Side chains at the interface of a minibinder and CyaY

Our target is the iron-sulfur cluster assembly protein CyaY, from Alteromonadales: MALDHSQYHQLADAVLDHITATIDDADLDLDYEQAGNVLELECADDSQIIINKQEAMNQIWVATKFGGFHFSYEEGEWKDDRSGVELYGFLAEAITKQGGEVIRF

Our starting design is a minibinder of 83 residues: SSNLTPEGRRKFRREALDHVAEQVALHRRVRKIFADSEEMFREFIREFRAAVRLWLRFMARKYGGDAEDAERYFRLYERLTPQ

Here is the predicted structure of the unmutated complex.
């Protein structure tokens, strides 16, 4: 299924909004800053996770200390195009591995 | 061939420069993430360059331009993100 430009941004913005809303509701040592298409998380150890919209590919790209990942929207979920791992579960694990905080998206 | 009107050229330029600036800033942050692995950095950044070029070509065509109109801004991105 191919997403048009408007559908892509609606779905991708919902992901970024959900991530920040979840962090806002949690009392964690995890900060974020968002500018346009880029959401940067800062973990307690000063390490970073970068989440960015890559509209040319209809993807969300995530860079962590453990590698870079490219998530495409498939049947209601965002999945990495190599491993098939689901975005929210992956991000929660990365946050724990880098900063020690436990979060559920 | 390019069919950019003066208005289309101004709009494309604004969007292209904004995108390049965003991607240059992203390049700097990704370098920090992969500070301990030049190989992971190069692999991830190669994909960024491809995506930036594709985006600029798409946006040029949206305003009636062609690949040559986009290449100017891609070369700017390359100059600001040297290997």
């Amino acid at each position: 299924m191919a997403l048009d430009h408007s559908q892509y941004h609606q779905l991708a913005d919902a992901v970024l909004d959900h991530i920040t809303a979840t962090i806002d509701d949690a009392d964690l040592d995890l900060d974020y800053e968002q500018a346009g298409n880029v959401l940067e998380l800062e973990c307690a150890d000063d390490s970073q996770i970068i989440i960015n919209k890559q509209e040319a590919m209809n993807q969300i790209w995530v860079a962590t200390k453990f590698g870079g990942f490219h998530f495409s929207y498939e049947e209601g979920e965002w999945k990495d195009d190599r491993s098939g791992v689901e975005l929210y579960g992956f991000l929660a694990e990365a946050i724990t591995k880098q900063g020690g905080e436990v979060i559920r998206f | 061939s390019s069919n950019l009107t003066p208005e289309g050229r101004r709009k494309f330029r604004r969007e292209a420069l904004d995108h390049v600036a965003e991607q240059v800033a992203l390049h700097r942050r990704v370098r920090k993430i992969f500070a301990d692995s030049e190989e992971m950095f190069r692999e991830f950044i190669r994909e960024f360059r491809a995506a930036v070029r594709l985006w600029l070509r798409f946006m040029a065509r949206k305003y009636g331009g062609d690949a040559e109109d986009a290449e100017r801004y891609f070369r700017l991105y390359e100059r600001l993100t040297p290997q």

The site is mostly a face of beta strands, where the target's Val38, Ile50, Trp61 and Ala63 offer nonpolar surface among the polar Glu40, Gln54 and His70. Target loops supply Asn37 and Arg82, and a helical stretch adds Glu55 and Ala56. The binder lays two helices against this surface.

All structures and binding outcomes here are computed, not measured. We compare each mutant with the incumbent, the best design so far, and carry its swaps forward only if it ranks higher.

Binder Leu26, on helix 1, rests against the target's Val38 and Asn52. Does binding rise after L26F?

Prediction: No, it falls. The mutant cannot be placed reliably on the target, so we can only suspect that the ring is too bulky.

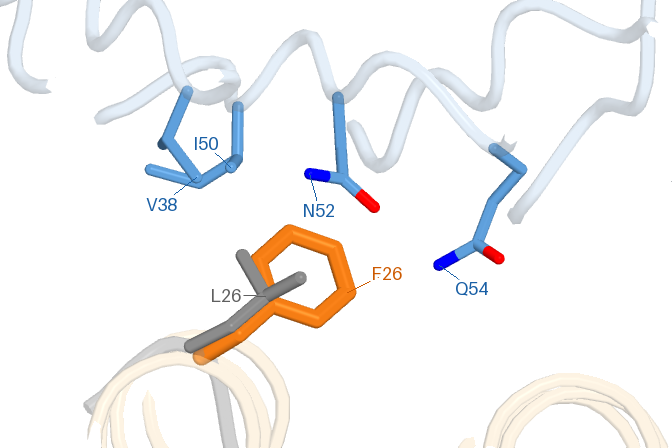
L26F, with the old side chain in gray, the new one in orange, and target Val38, Ile50, Asn52 and Gln54 in blue. These views use one predicted model apiece and draw its polar contacts as dashes; the text counts only contacts that most of the models share.

Binder Ile33, on helix 1, nestles among the target's Gln48, Ile50, Ala63 and Thr64. Binder Trp55, on helix 2, hydrogen-bonds to target Glu55 and leans on Ala56. Does I33W with W55Q cost us any binding?

Prediction: Yes, binding is lost. No dependable arrangement of the complex emerges. Tryptophan may overcrowd position 33, but either swap could be responsible.

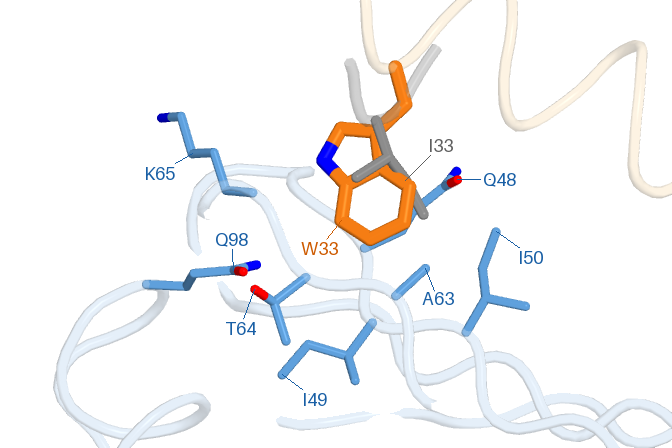
I33W beside target Gln48, Ile50, Ala63 and Thr64.

On helix 1, Leu26 meets the target's Val38 and Asn52, while Phe34 covers its Ala63 and Gly67. Should L26Y with F34Y count as a gain-of-binding mutant?

Prediction: No, it loses a great deal of binding. Its placement is uncertain. Both swaps bring extra size and a hydroxyl to packing positions, and we cannot separate their effects.

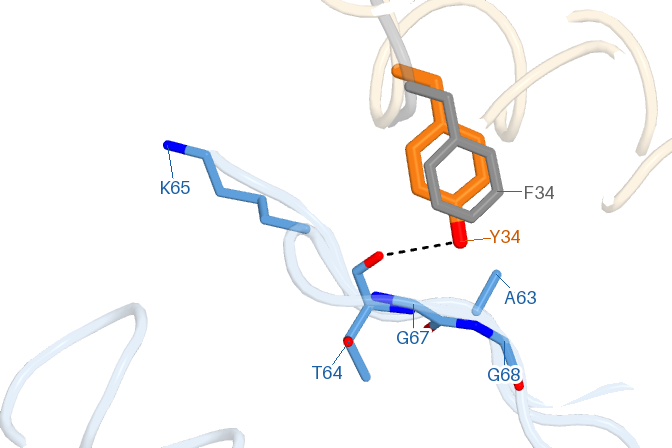
F34Y near target Ala63, Thr64, Gly67 and Gly68.

Binder Gln23, on helix 1, just grazes target Gln54. Does the Q23M mutant hold on as well as the incumbent?

Prediction: No, it holds on less well. Methionine finds no lasting partner, although binder Leu26 gains contact with target Ile50. Glutamine's amide may suit this polar neighbour better.

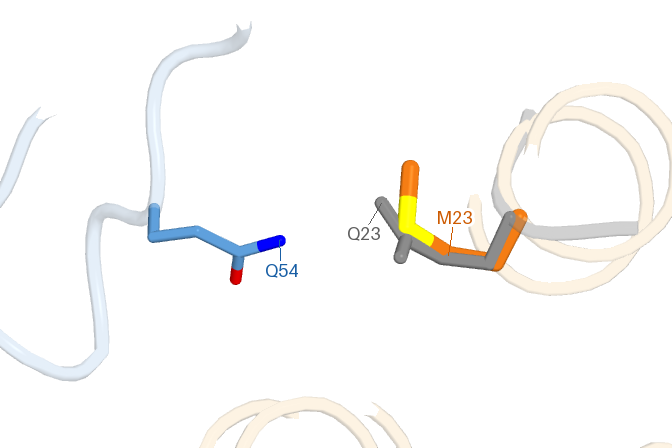
Q23M with target Gln54.

Binder Ile33 fits against target Gln48, Ile50, Ala63 and Thr64, and Phe48, on helix 2, lies against target Trp61. Does I33W with F48V weaken the interaction?

Prediction: Yes, it weakens it greatly. There is no trustworthy structure to inspect. Both mutants containing I33W fare poorly, which casts suspicion on tryptophan without isolating it.

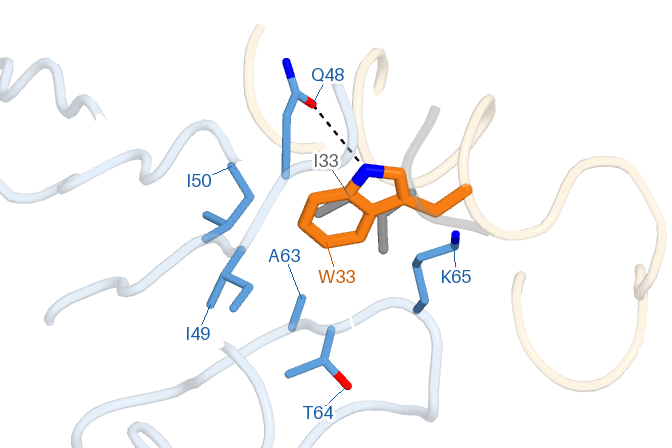
I33W among target Gln48, Ile50, Ala63 and Thr64.

Binder Glu22, on helix 1, hydrogen-bonds to target Asn37. Up, down or flat: where does E22I take binding?

Prediction: Down. Isoleucine only brushes target Val38, and binder Leu54 loses touch with target Ala56. A hydrocarbon side chain cannot replace the hydrogen bond, which probably helps secure this helix.

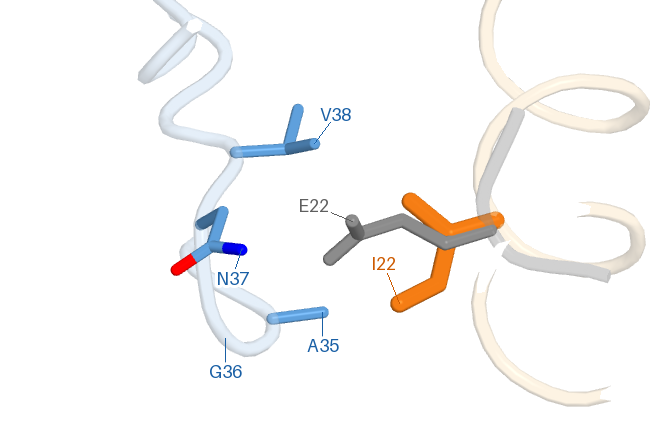
E22I beside target Ala35, Gly36, Asn37 and Val38.

Binder Glu43, on helix 2, forms a salt bridge with target Arg82. Does binding rise after E43L?

Prediction: No, it falls. The modelled complex is too uncertain to read, but leucine has no charge to offer arginine, a plausible reason for the drop.

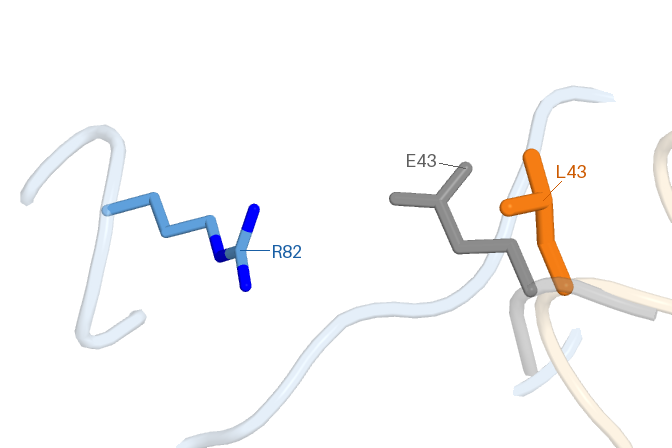
E43L with target Arg82.

Binder Trp55 hydrogen-bonds to the target's Glu55 and touches its Ala56. Does W55H cost us anything?

Prediction: No cost; binding holds about level. Histidine rests on target Glu55, and binder Ala51 picks up target Met57. A smaller ring seems tolerable, but with no clear gain the incumbent keeps tryptophan.

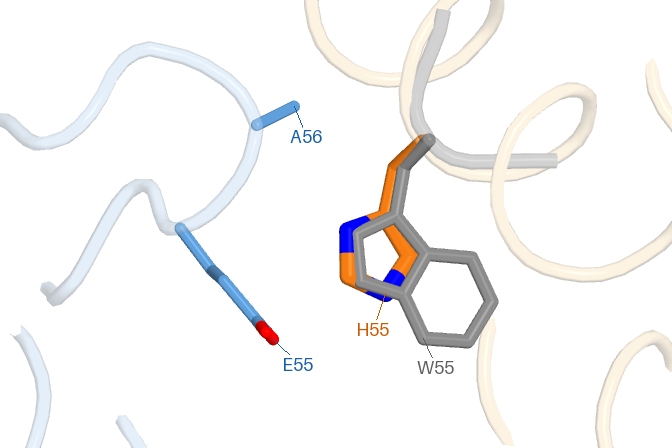
W55H next to target Glu55 and Ala56.

Binder Ala25, on helix 1, makes no persistent contact with the target. Should A25R be considered a gain-of-binding swap?

Prediction: Yes, it gains binding. Arginine has no steady target partner either, so the contacts do not explain the result. The A25R mutant becomes the incumbent.

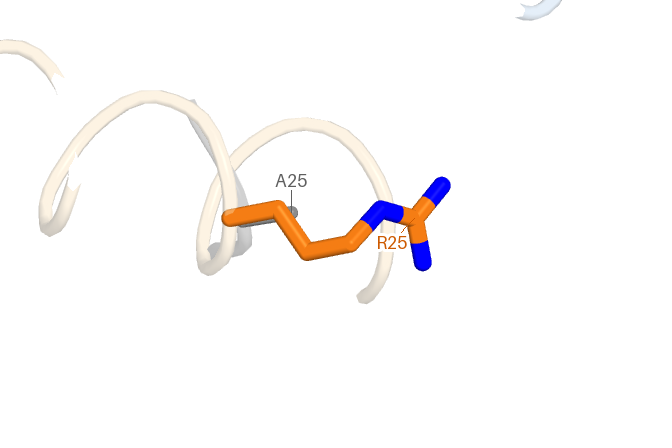
A25R, with no target residue near enough to be drawn.

Binder Phe34 lies over target Ala63 and Gly67. With F34Y as the only swap, does the binder hold on as well as before?

Prediction: No, its hold loosens. Tyrosine hydrogen-bonds to the backbone of target Thr64 and Gly67, but binder Ile33 loses target Thr64, and binder Glu43 and Glu47 lose the salt bridges they make to target Arg82 in the incumbent. Accommodating the hydroxyl may shift the binder, so new hydrogen bonds can come at a price elsewhere.

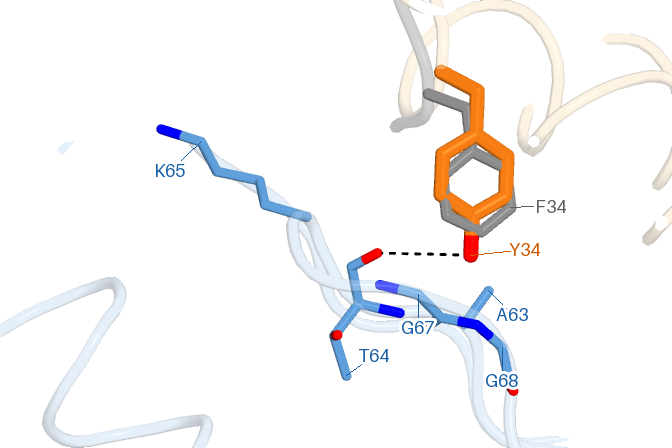
F34Y with target Ala63, Thr64, Lys65 and Gly67.

Take the same Phe34, still against target Ala63 and Gly67. Does F34H weaken the interaction?

Prediction: Yes, it weakens it. Histidine only skims target Thr64 and Gly67. Taken with tyrosine, this suggests that the spot prefers a wholly nonpolar ring to a more polar one, whether larger or smaller.

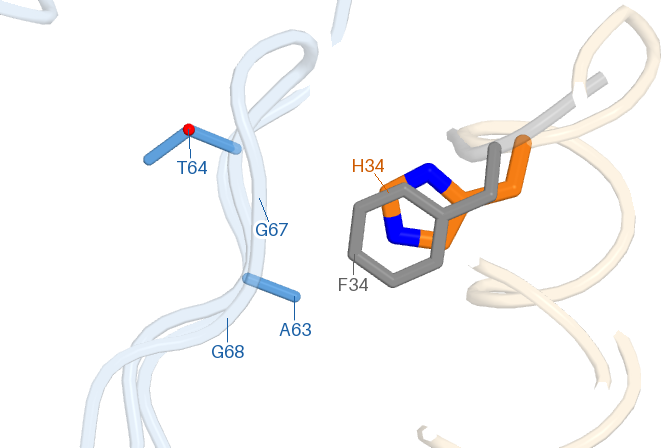
F34H near target Ala63, Thr64, Gly67 and Gly68.

Binder Gln23 lightly touches target Gln54. Up, down or flat: how does Q23E affect binding?

Prediction: Down. Glutamate keeps that faint contact, but binder Glu47 loses its salt bridge to target Arg82. Since neither methionine nor a similarly shaped acid matches glutamine, the neutral amide seems to matter.

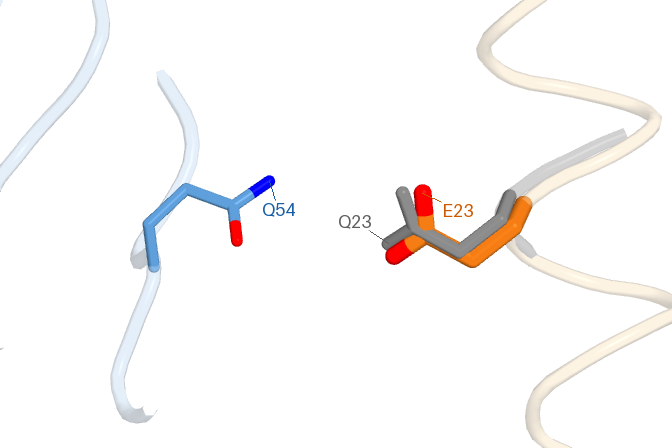
Q23E beside target Gln54.

Binder Leu26 sits against target Val38 and Asn52. Now that the incumbent carries Arg25, does binding rise after L26F?

Prediction: No, it falls steeply. Again the binder finds no convincing placement. Every mutant with an aromatic ring here has ranked lower, consistent with a space that fits leucine and little more.

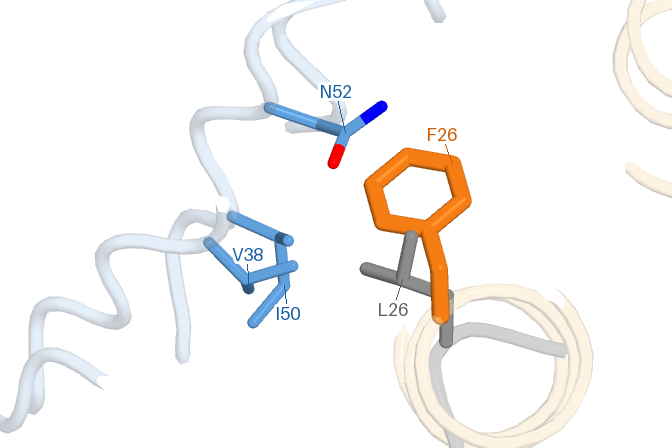
L26F against target Val38, Ile50 and Asn52.

In the incumbent, Glu22 hydrogen-bonds to the backbone of target Asn37 and presses against that residue and neighbouring Val38. Does E22M cost us binding?

Prediction: Yes, much binding is lost. Methionine keeps contact with target Val38 but gives up Asn37. Packing alone appears to be a poor substitute for the polar link to this loop.

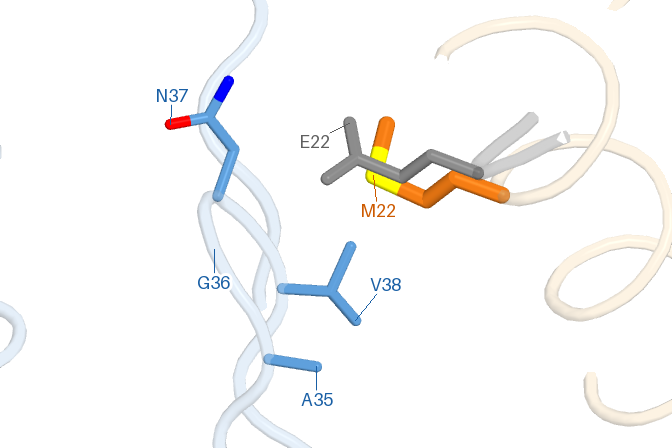
E22M near target Gly36, Asn37 and Val38.

Binder Glu22 has those same ties to target Asn37 and Val38, and E22K reverses its charge. Is this a gain-of-binding mutant?

Prediction: No, it loses binding. Lysine settles on no target residue, though binder Leu26 gains target Ile50. The isoleucine, methionine and lysine side chains all lack a good hydrogen-bond acceptor, probably their shared shortcoming.

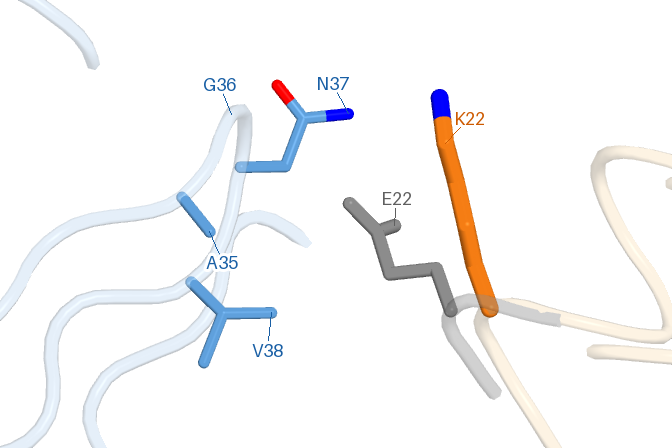
E22K alongside target Ala35, Gly36, Asn37 and Val38.

Binder Arg29, on helix 1, makes a salt bridge with the target's Glu40 and lies along its Ile50. Does the R29L mutant hold on as well as the incumbent?

Prediction: Yes, and far better. Leucine packs against target Glu40 and Ile50, while binder Arg25 takes over the salt bridge to Glu40. Binder Phe34 loses contact with target Ala63. A likely reading is a division of labour, with leucine covering nonpolar surface and the arginine one helical turn away handling the charge. R29L joins A25R in the incumbent.

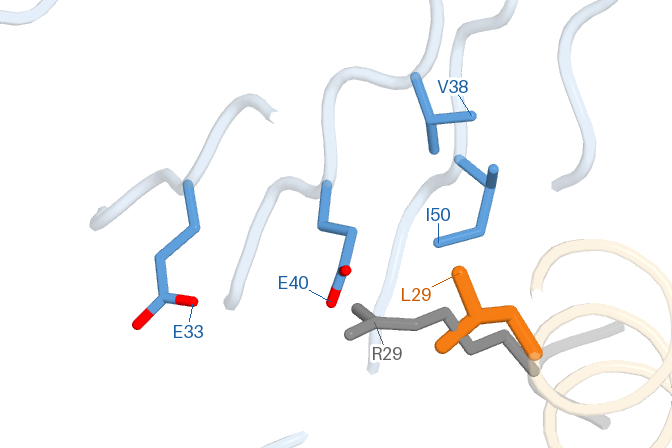
R29L with target Glu33, Val38, Glu40 and Ile50.

Binder Arg25 now pairs with target Glu40, and Lys32, also on helix 1, grazes target Gln48. Does R25K with K32V weaken the interaction?

Prediction: Yes, it weakens it. Neither new side chain stays in touch with the target, although binder Met40 gains target Phe66 and binder Ala51 gains target Trp61. Lysine's shorter reach may explain the missing salt bridge, but K32V could share in the loss.

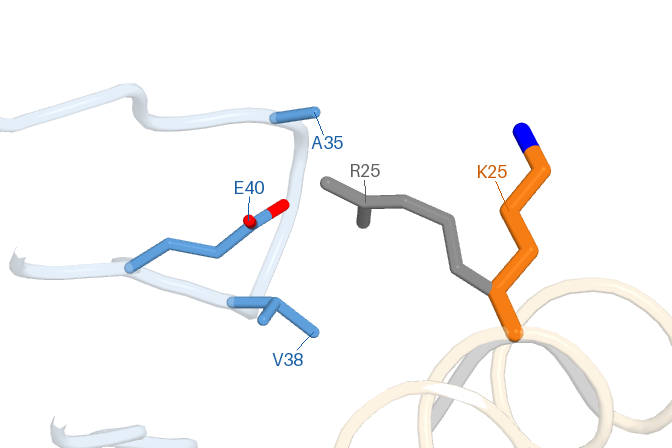
R25K near target Ala35, Val38 and Glu40.

Binder Ile33 contacts target Gln48, Ile50, Ala63 and Thr64, while binder Phe48 now meets target Gln54 and Trp61. Up, down or flat: what does I33V with F48L do to binding?

Prediction: Up. Valine keeps isoleucine's partners, and leucine keeps target Trp61. Binder Gln23 gains a hydrogen bond to target Gln54, and binder Phe34 and Met40 settle against target Ala63 and Phe66, respectively. Smaller side chains may let the helices seat more snugly, though neither swap can be credited alone. Both enter the incumbent.

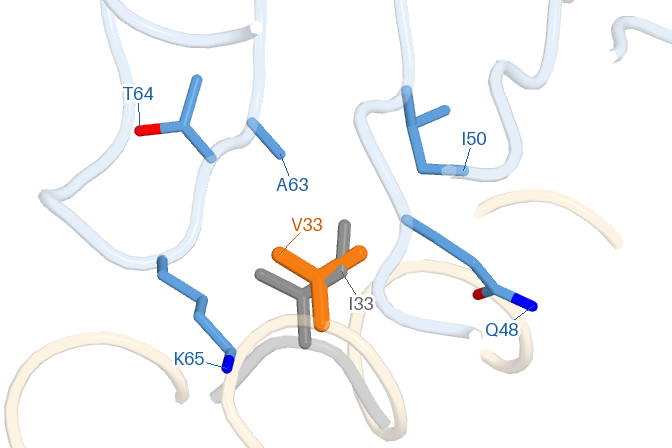
I33V among target Gln48, Ile50, Ala63 and Thr64.

On helix 2, Glu47 lies against the target's Trp61 and His70, hydrogen-bonds to that histidine and forms a salt bridge with target Arg82. Binder Leu54 touches target Ala56. Does binding rise after E47Y with L54V?

Prediction: No, it stays about flat. Both new residues preserve the packing, but tyrosine drops the polar links. Binder Ala51 gains target Met57, while binder Leu26 loses target Val38. Gains and losses may cancel, and the incumbent stands.

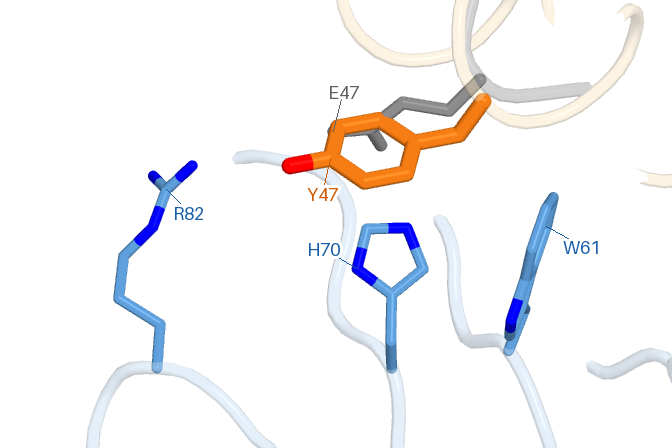
E47Y beside target Trp61, His70 and Arg82.

The best design overall carries A25R, R29L, I33V and F48L. Its interface is modelled with confidence, and its predicted binding is far better than that of the start.

Its sequence is: SSNLTPEGRRKFRREALDHVAEQVRLHRLVRKVFADSEEMFREFIRELRAAVRLWLRFMARKYGGDAEDAERYFRLYERLTPQ

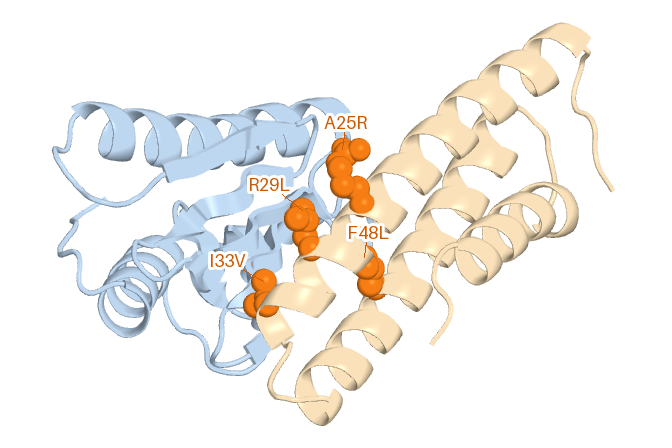
The final complex, with the target in pale blue, the binder in pale orange and the side chains that differ from the start as orange spheres.

So what does CyaY want from a binder? Along helix 1, the predictions favor modest aliphatic side chains, Leu26, Leu29 and Val33, over the target's Val38, Ile50 and Ala63, with the binder's nonpolar Phe34 alongside. On helix 2, Phe44, Leu48 and Ala51 gather around target Trp61. Binder Leu54 and Trp55 cover target Ala56, and this end appears more tolerant of change.

Around that core, the predictions favor matched polar partners: binder Glu22 for target Asn37, binder Gln23 for target Gln54, and binder Glu43 for target Arg82. They also favor arginine at binder position 25, though its salt bridge to target Glu40 is not a steady feature of the final model.

On the binder, they argue against aromatic bulk at 26 and probably 33, polar rings at 34, and giving up the amide at 23 or the acids at 22 and 43. The favored design lays compact nonpolar side chains across the strands and keeps its polar links at the rim.